Scientist: The target is a glutamine amidotransferase type-2 domain-containing protein from Bacteroidales: MCCIIYKPKNVPMPSRDILGKIKRLNHNGYGFVSTNHFHKGLDYRTFLCHLSEVSDDEDCIIHFRLATHGSICRANCHPFSLDGIYFAHNGILPICPVGDMTDSETAFRAKIYPTILKYRYGSSQADWAIRQICGFSRFAMMYKGEVRLYGDYRILDGIYYSNLRWL

The starting design is an 80-residue minibinder: QTPVQVERDIINNIKELQRNARRLKRKIAKLAGGKLTKEQAVNMADLKEQLRNVKIMIAQQRVLLVAAKAAVAASGLSSQ

Backbone model:
């Protein structure tokens, strides 16, 4: 099972020990988006180098992938992006993947992005519709630096985790 | 999206959820075959919760499927 981390602005990044515990279970891709930075790929050391450039005053969404389906490649790492909207997912959705996309990318491109076009990012109508899509999953989104979380998160030392399975 | 496409999507969603349920059941059975470490017990509890949620999602999709089948039938009548 993957892991989403949301580090709120003005909260220290999770320690390398914590990141290492998460990586041990979730090692098929690494990505993040912050107010001013974005990176994803398959190499953990490169990911850490890019992550070290994120300052404590930035919001940051981080995703560690465990591939159960879909190839292990950069394209399948989270976050997914379209028109400056970033999306990360952890969980199971009632969505059959389309083409070469994962279920996460399919949900983002076919359901979530059209909802945002219709109602605008951050509106009550968009949030309501996205919550229905989310169900038992967890989503983390960023657009123009504004972070929105969907689903139940666990909080440890001011940081939000989609699960604590890695403890 | 047409009523037939909606019905097809729901059928495919159920099949995907059923595949996920089978994978979760296998992982649970593998862990149940021995004494669990603390970490394995946390993992077991998490897998069971995921399976419970998948079963709920299948039930929800089946309710939607009833409505979708009715919509397909109605669209056929409207073409007469």
């Amino acid at each position: 099972m993957c892991c989403i981390i949301y580090k709120p602005k003005n909260v220290p990044m999770p320690s390398r020990d914590i990141l290492g515990k998460i990586k041990r279970l979730n090692h098929n891709g690494y990505g993040f988006v912050s107010t001013n930075h974005f990176h994803k790929g398959l190499d953990y050391r490169t990911f850490l180098c890019h992550l070290s450039e994120v300052s404590d005053d930035e919001d940051c969404i981080i995703h560690f992938r465990l591939a159960t389906h879909g190839s292990i490649c950069r394209a399948n790492c989270h976050p997914f992006s379209l028109d400056g909207i970033y999306f990360a997912h952890n969980g199971i959705l009632p969505i059959c993947p389309v083409g070469d996309m994962t279920d996460s990318e399919t949900a983002f491109r076919a359901k979530i992005y059209p909802t945002i076009l219709k109602y605008r990012y951050g509106s009550s109508q968009a949030d309501w519709a996205i919550r229905q899509i989310c169900g038992f999953s967890r989503f983390a989104m960023m657009y123009k630096g504004e972070v929105r979380l969907y689903g139940d998160y666990r909080i440890l030392d001011g940081i939000y985790y989609s699960n604590l399975r890695w403890l | 999206q047409t009523p037939v496409q909606v019905e097809r999507d729901i059928i495919n969603n159920i099949k995907e959820l059923q595949r996920n349920a089978r994978r979760l059941k296998r992982k649970i059975a593998k862990l149940a075959g021995g004494k669990l470490t603390k970490e394995q017990a946390v993992n077991m509890a998490d897998l069971k919760e995921q399976l419970r949620n998948v079963k709920i999602m299948i039930a929800q999709q089946r309710v939607l499927l009833v409505a979708a089948k009715a919509a397909v039938a109605a669209s056929g009548l409207s073409s007469q």

How does it sit on the target?

Colleague: It uses two helices. On the first, binder N12, E16, L17 and N20 lie along a target loop running from I92 to P97, and binder N13 hydrogen-bonds to that loop's backbone. The second helix meets the same loop and also reaches target F136, M1 and R165. All the structures and changes in binding we discuss are computed, not measured.

Scientist: How does the binder variant N20Y compare with the starting design in affinity?

Colleague: It is predicted to fall far short. N20, on the first helix, rests against target I92, and with tyrosine there the binder has no reliable placement. The ring may be too bulky for the space beside the loop. The starting design remains the parent sequence.

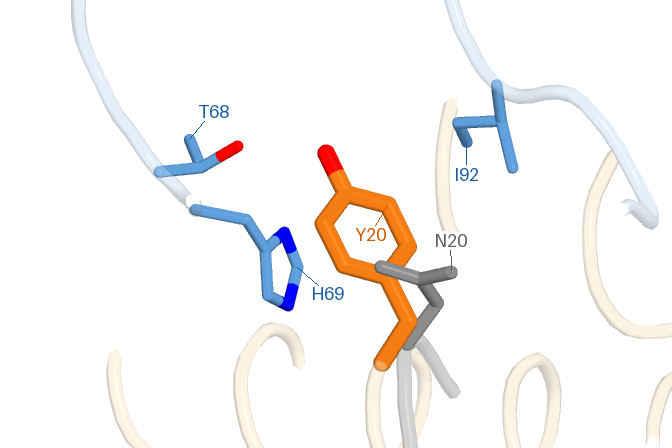
N20Y near target T68, H69 and I92, with the old side chain gray, the new one orange and target residues blue. In every panel, a dashed line is a polar contact in that particular model; the description keeps to bonds found in a majority of the models.

Scientist: Does N53V disrupt association with the target?

Colleague: Yes, predicted association is badly disrupted. N53, on the second helix, lies against target F136, whereas the variant gives no trustworthy arrangement to inspect. Valine branches close to the backbone, which might fit this helical site poorly.

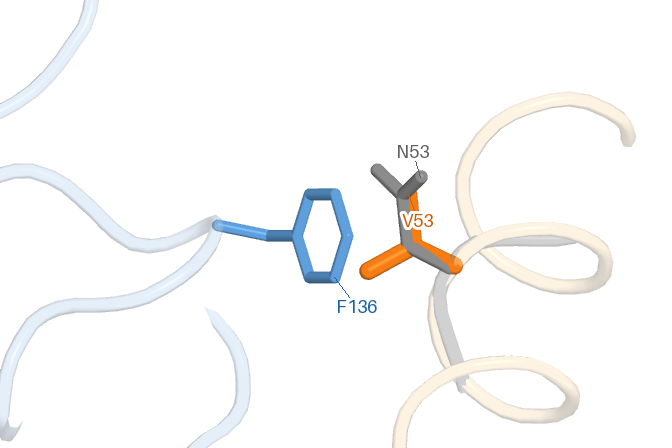
N53V beside target F136, with the variant laid onto the earlier design's pose.

Scientist: Does N43I leave binding unchanged?

Colleague: No, predicted binding goes up. On the second helix, N43 hydrogen-bonds to target R165, while isoleucine only grazes target M1. Elsewhere, binder Q50 gains contact with target I92 and binder N20 loses it. These contacts don't readily explain the gain, though they suggest the hydrogen bond is dispensable. N43I joins the parent sequence.

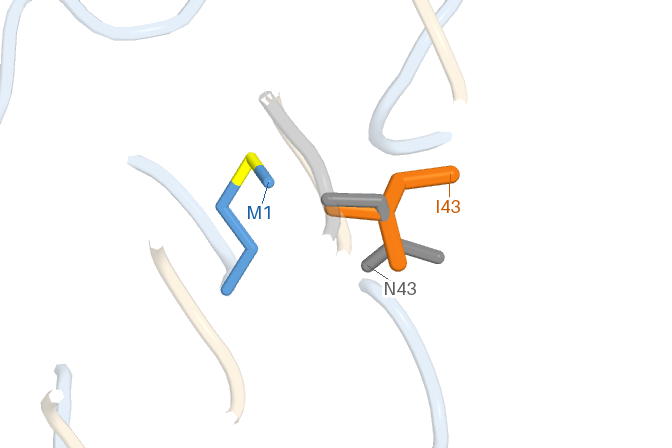
N43I near target M1, with the old binder laid onto the new pose.

Scientist: Can you tell me whether E16Y improves or worsens binding?

Colleague: It improves it, by prediction. In the parent sequence, this first-helix glutamate touches target C96 and P97. Tyrosine keeps both, adds I95 and D103, and hydrogen-bonds to D103. Binder N20 also regains its contact with target I92. The ring probably covers more of the loop, while its hydroxyl can donate a hydrogen bond to an aspartate that glutamate would tend to repel. E16Y is carried forward alongside N43I.

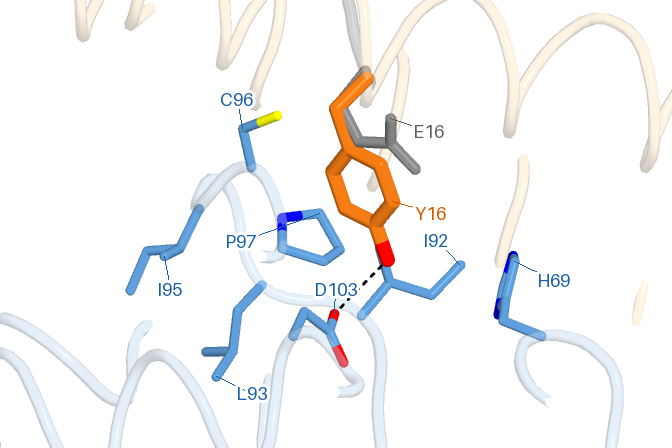
E16Y with target residues including I95, C96, P97 and D103.

Scientist: Suppose someone swaps in R23L. Would that be an upgrade?

Colleague: No, the prediction is more of a wash. From the first helix, arginine and leucine alike only brush target T68 and H69, so there seems little to gain or lose. The parent sequence keeps R23.

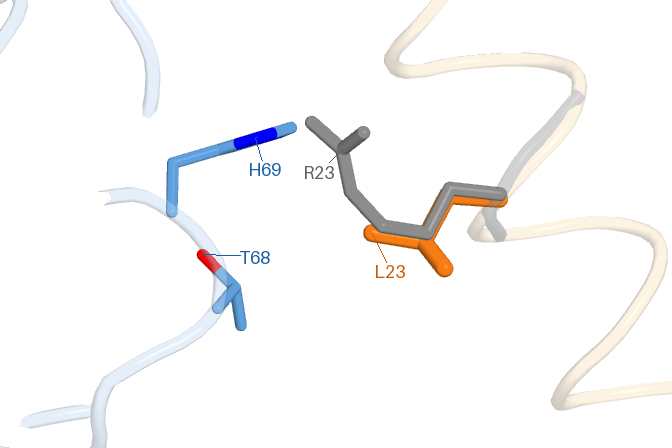
R23L near target T68 and H69.

Scientist: Would you expect N53D to loosen the binder's hold?

Colleague: No, the expected hold is about the same, and N53 stays. Aspartate lies against target F136 as asparagine does. The two are nearly identical in shape, so, given the valine result, geometry or polarity seems to matter more here than charge.

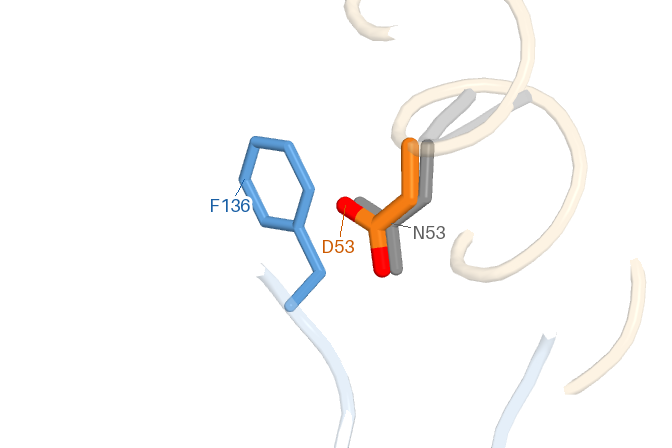
N53D beside target F136.

Scientist: How does L17H compare with the parent sequence?

Colleague: Its predicted affinity is far lower. L17, on the first helix, sits against target P94. Histidine trades that for a hydrogen bond to the backbone of target L93. Binder Y16 loses its I95 contact and its hydrogen bond to D103, and binder N20 leaves I92. New contacts, from binder E39 to target R24 and binder M57 to target L93, apparently don't compensate. A polar ring here seems to unsettle its neighbors along the helix.

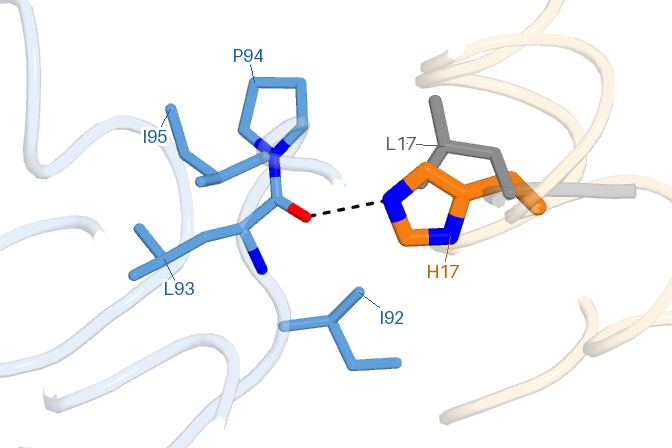
L17H with target I92, L93, P94 and I95.

Scientist: Does L17M disrupt association?

Colleague: No, modelled association is essentially unaffected. Methionine keeps the contact with target P94 and adds I92 and L93, while binder M57 loses its contact with I92. A flexible, nonpolar chain appears able to stand in for leucine, but touching more residues brings no clear benefit, so L17 remains.

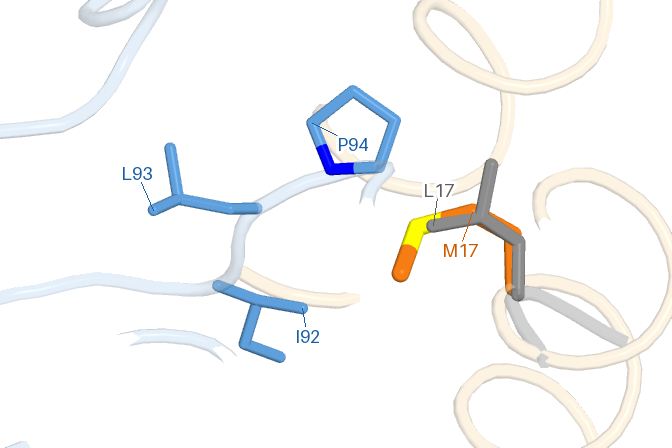
L17M with target I92, L93 and P94.

Scientist: Does L17F leave binding unchanged?

Colleague: No, computed binding drops sharply. Leucine nestles against target P94, but the phenylalanine variant cannot be placed with confidence. Nonpolar character alone seems insufficient, perhaps because a rigid ring cannot adapt to the loop as methionine can.

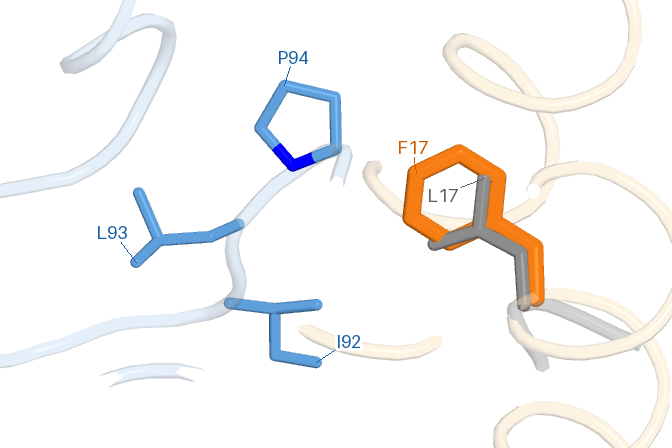
L17F with target I92, L93 and P94.

Scientist: Does V42Q improve or worsen binding?

Colleague: Neither; it looks neutral in the prediction. V42, on the second helix, leans on target R165, while glutamine only skims R165 and L167. That suggests the valine contact contributes little. The substitution is not kept.

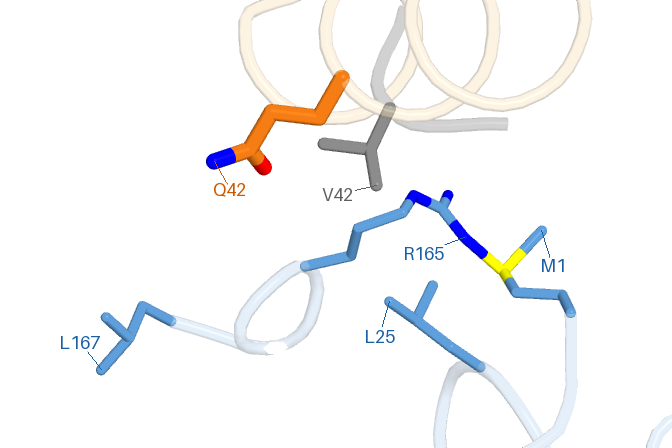
V42Q with target M1, L25, R165 and L167.

Scientist: Would swapping in Q61E be an upgrade?

Colleague: No, predicted binding is about level, so Q61 stays. Both side chains reach target P94 from the second helix. Their similar shapes probably preserve the contact, and the added charge finds no partner.

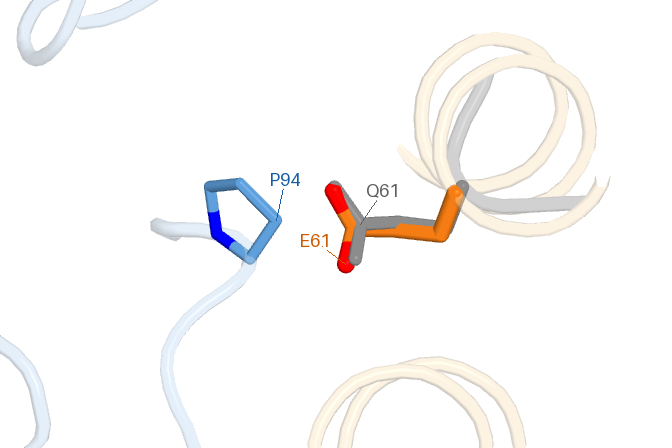
Q61E beside target P94.

Scientist: Would you expect L17W to loosen the hold?

Colleague: Yes, it is predicted to loosen greatly. With tryptophan replacing the leucine against target P94, no dependable bound structure emerges. Histidine, phenylalanine and tryptophan all fare badly, which points to a space that accommodates an aliphatic chain but not an aromatic ring.

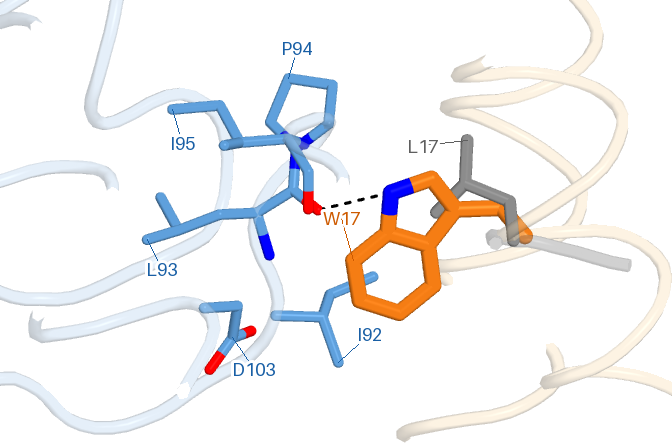
L17W with target I92, L93, P94, I95 and D103.

Scientist: I would like to know how V54Q compares with the parent sequence.

Colleague: It falls far short in predicted affinity. Glutamine still reaches target I92 from the second helix, as valine does, but binder N20 and M57 both lose their contacts with that residue. The longer, polar side chain plausibly disturbs the cluster where both helices close around the isoleucine.

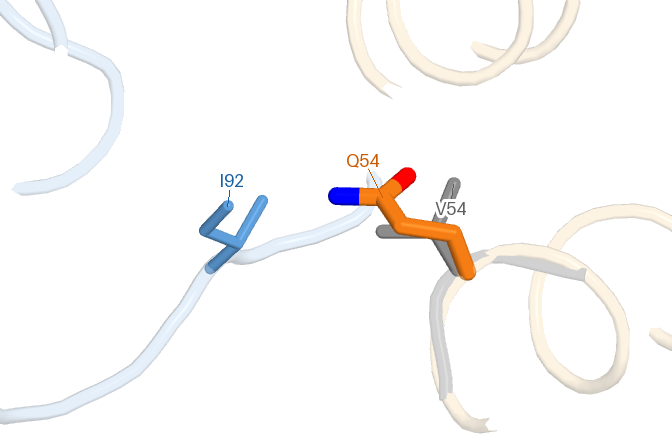
V54Q beside target I92.

Scientist: Does E49L disrupt association?

Colleague: No, computed association hardly moves. E49, on the second helix, forms a salt bridge with target R165, which leucine scarcely reaches. Surface salt bridges often yield little because both charges must give up some water, and binder D46 also pairs with this arginine in the parent sequence. Either could explain the tolerance. E49 is retained.

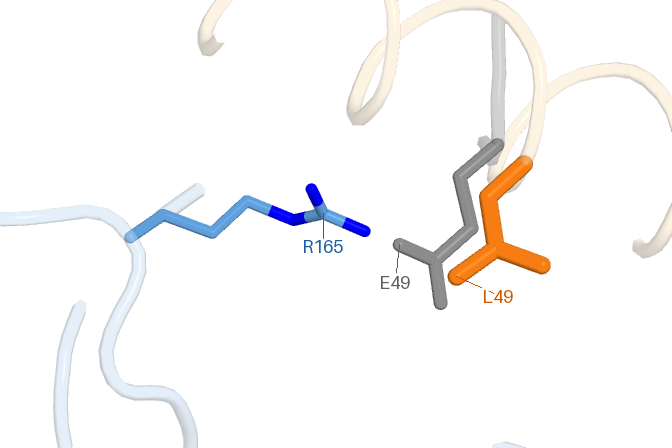
E49L beside target R165.

Scientist: Does N12I leave binding unchanged?

Colleague: Yes, it is predicted to be about the same. Either side chain touches target C96 from the first helix, and making that contact more hydrophobic seems to add nothing. N12 stays.

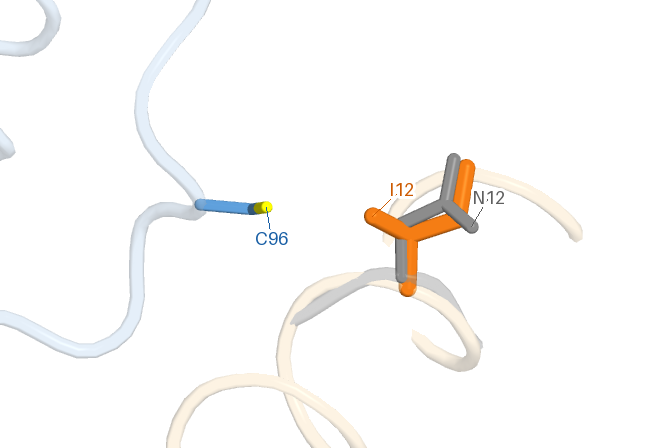
N12I beside target C96.

Scientist: Can you tell me whether D46N improves or worsens binding?

Colleague: Neither, according to the prediction. D46, on the second helix, touches target M1 and R165, with a hydrogen bond to the M1 backbone and a salt bridge to R165. Asparagine gives up M1 and the charge pairing, but still lies against R165 and hydrogen-bonds to it. A neutral polar partner may be enough there. The parent sequence keeps D46.

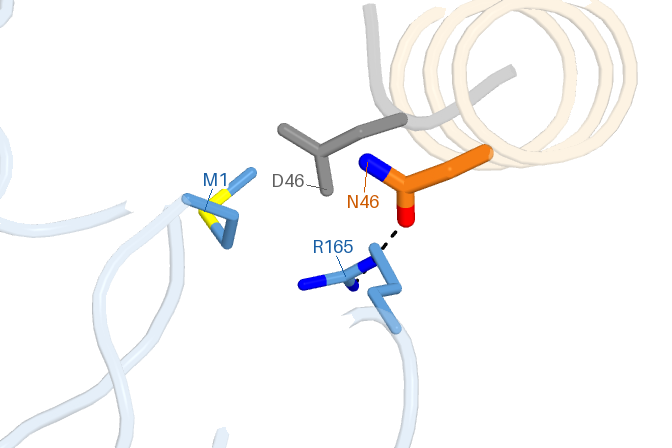
D46N with target M1 and R165.

Scientist: Which design comes out best overall?

Colleague: The E16Y/N43I variant, which has a confidently modelled interface and is predicted to bind far better than the starting design: QTPVQVERDIINNIKYLQRNARRLKRKIAKLAGGKLTKEQAVIMADLKEQLRNVKIMIAQQRVLLVAAKAAVAASGLSSQ

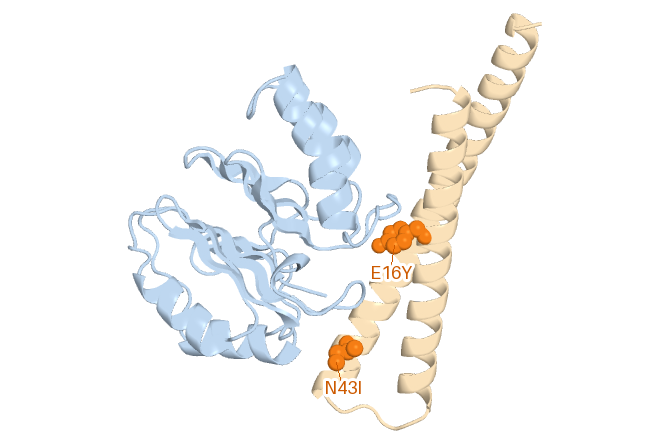
The whole final complex, with the target pale blue, the binder pale orange and the E16Y/N43I side chains as orange spheres.

Scientist: What does this target want from a binder?

Colleague: The predictions favor a close fit around the target loop from I92 to P97. On the binder's first helix, that means tyrosine at 16, covering the loop and hydrogen-bonding to target D103, leucine or methionine at 17 against target P94, and a compact residue such as asparagine at 20. Binder N13 hydrogen-bonds to the loop's backbone, though no variant tests its importance.

On the second helix, they favor a small nonpolar valine at 54, sharing target I92 with binder M57, and asparagine or aspartate at 53 beside target F136. Isoleucine is preferred to asparagine at 43, for unclear reasons. Binder positions 12, 23, 42, 46, 49 and 61 each tolerate the one substitution tried, even where it removes a salt bridge to target R165.

The substitutions to avoid, on these predictions, are aromatic rings at 17, tyrosine at 20, valine at 53 and glutamine at 54.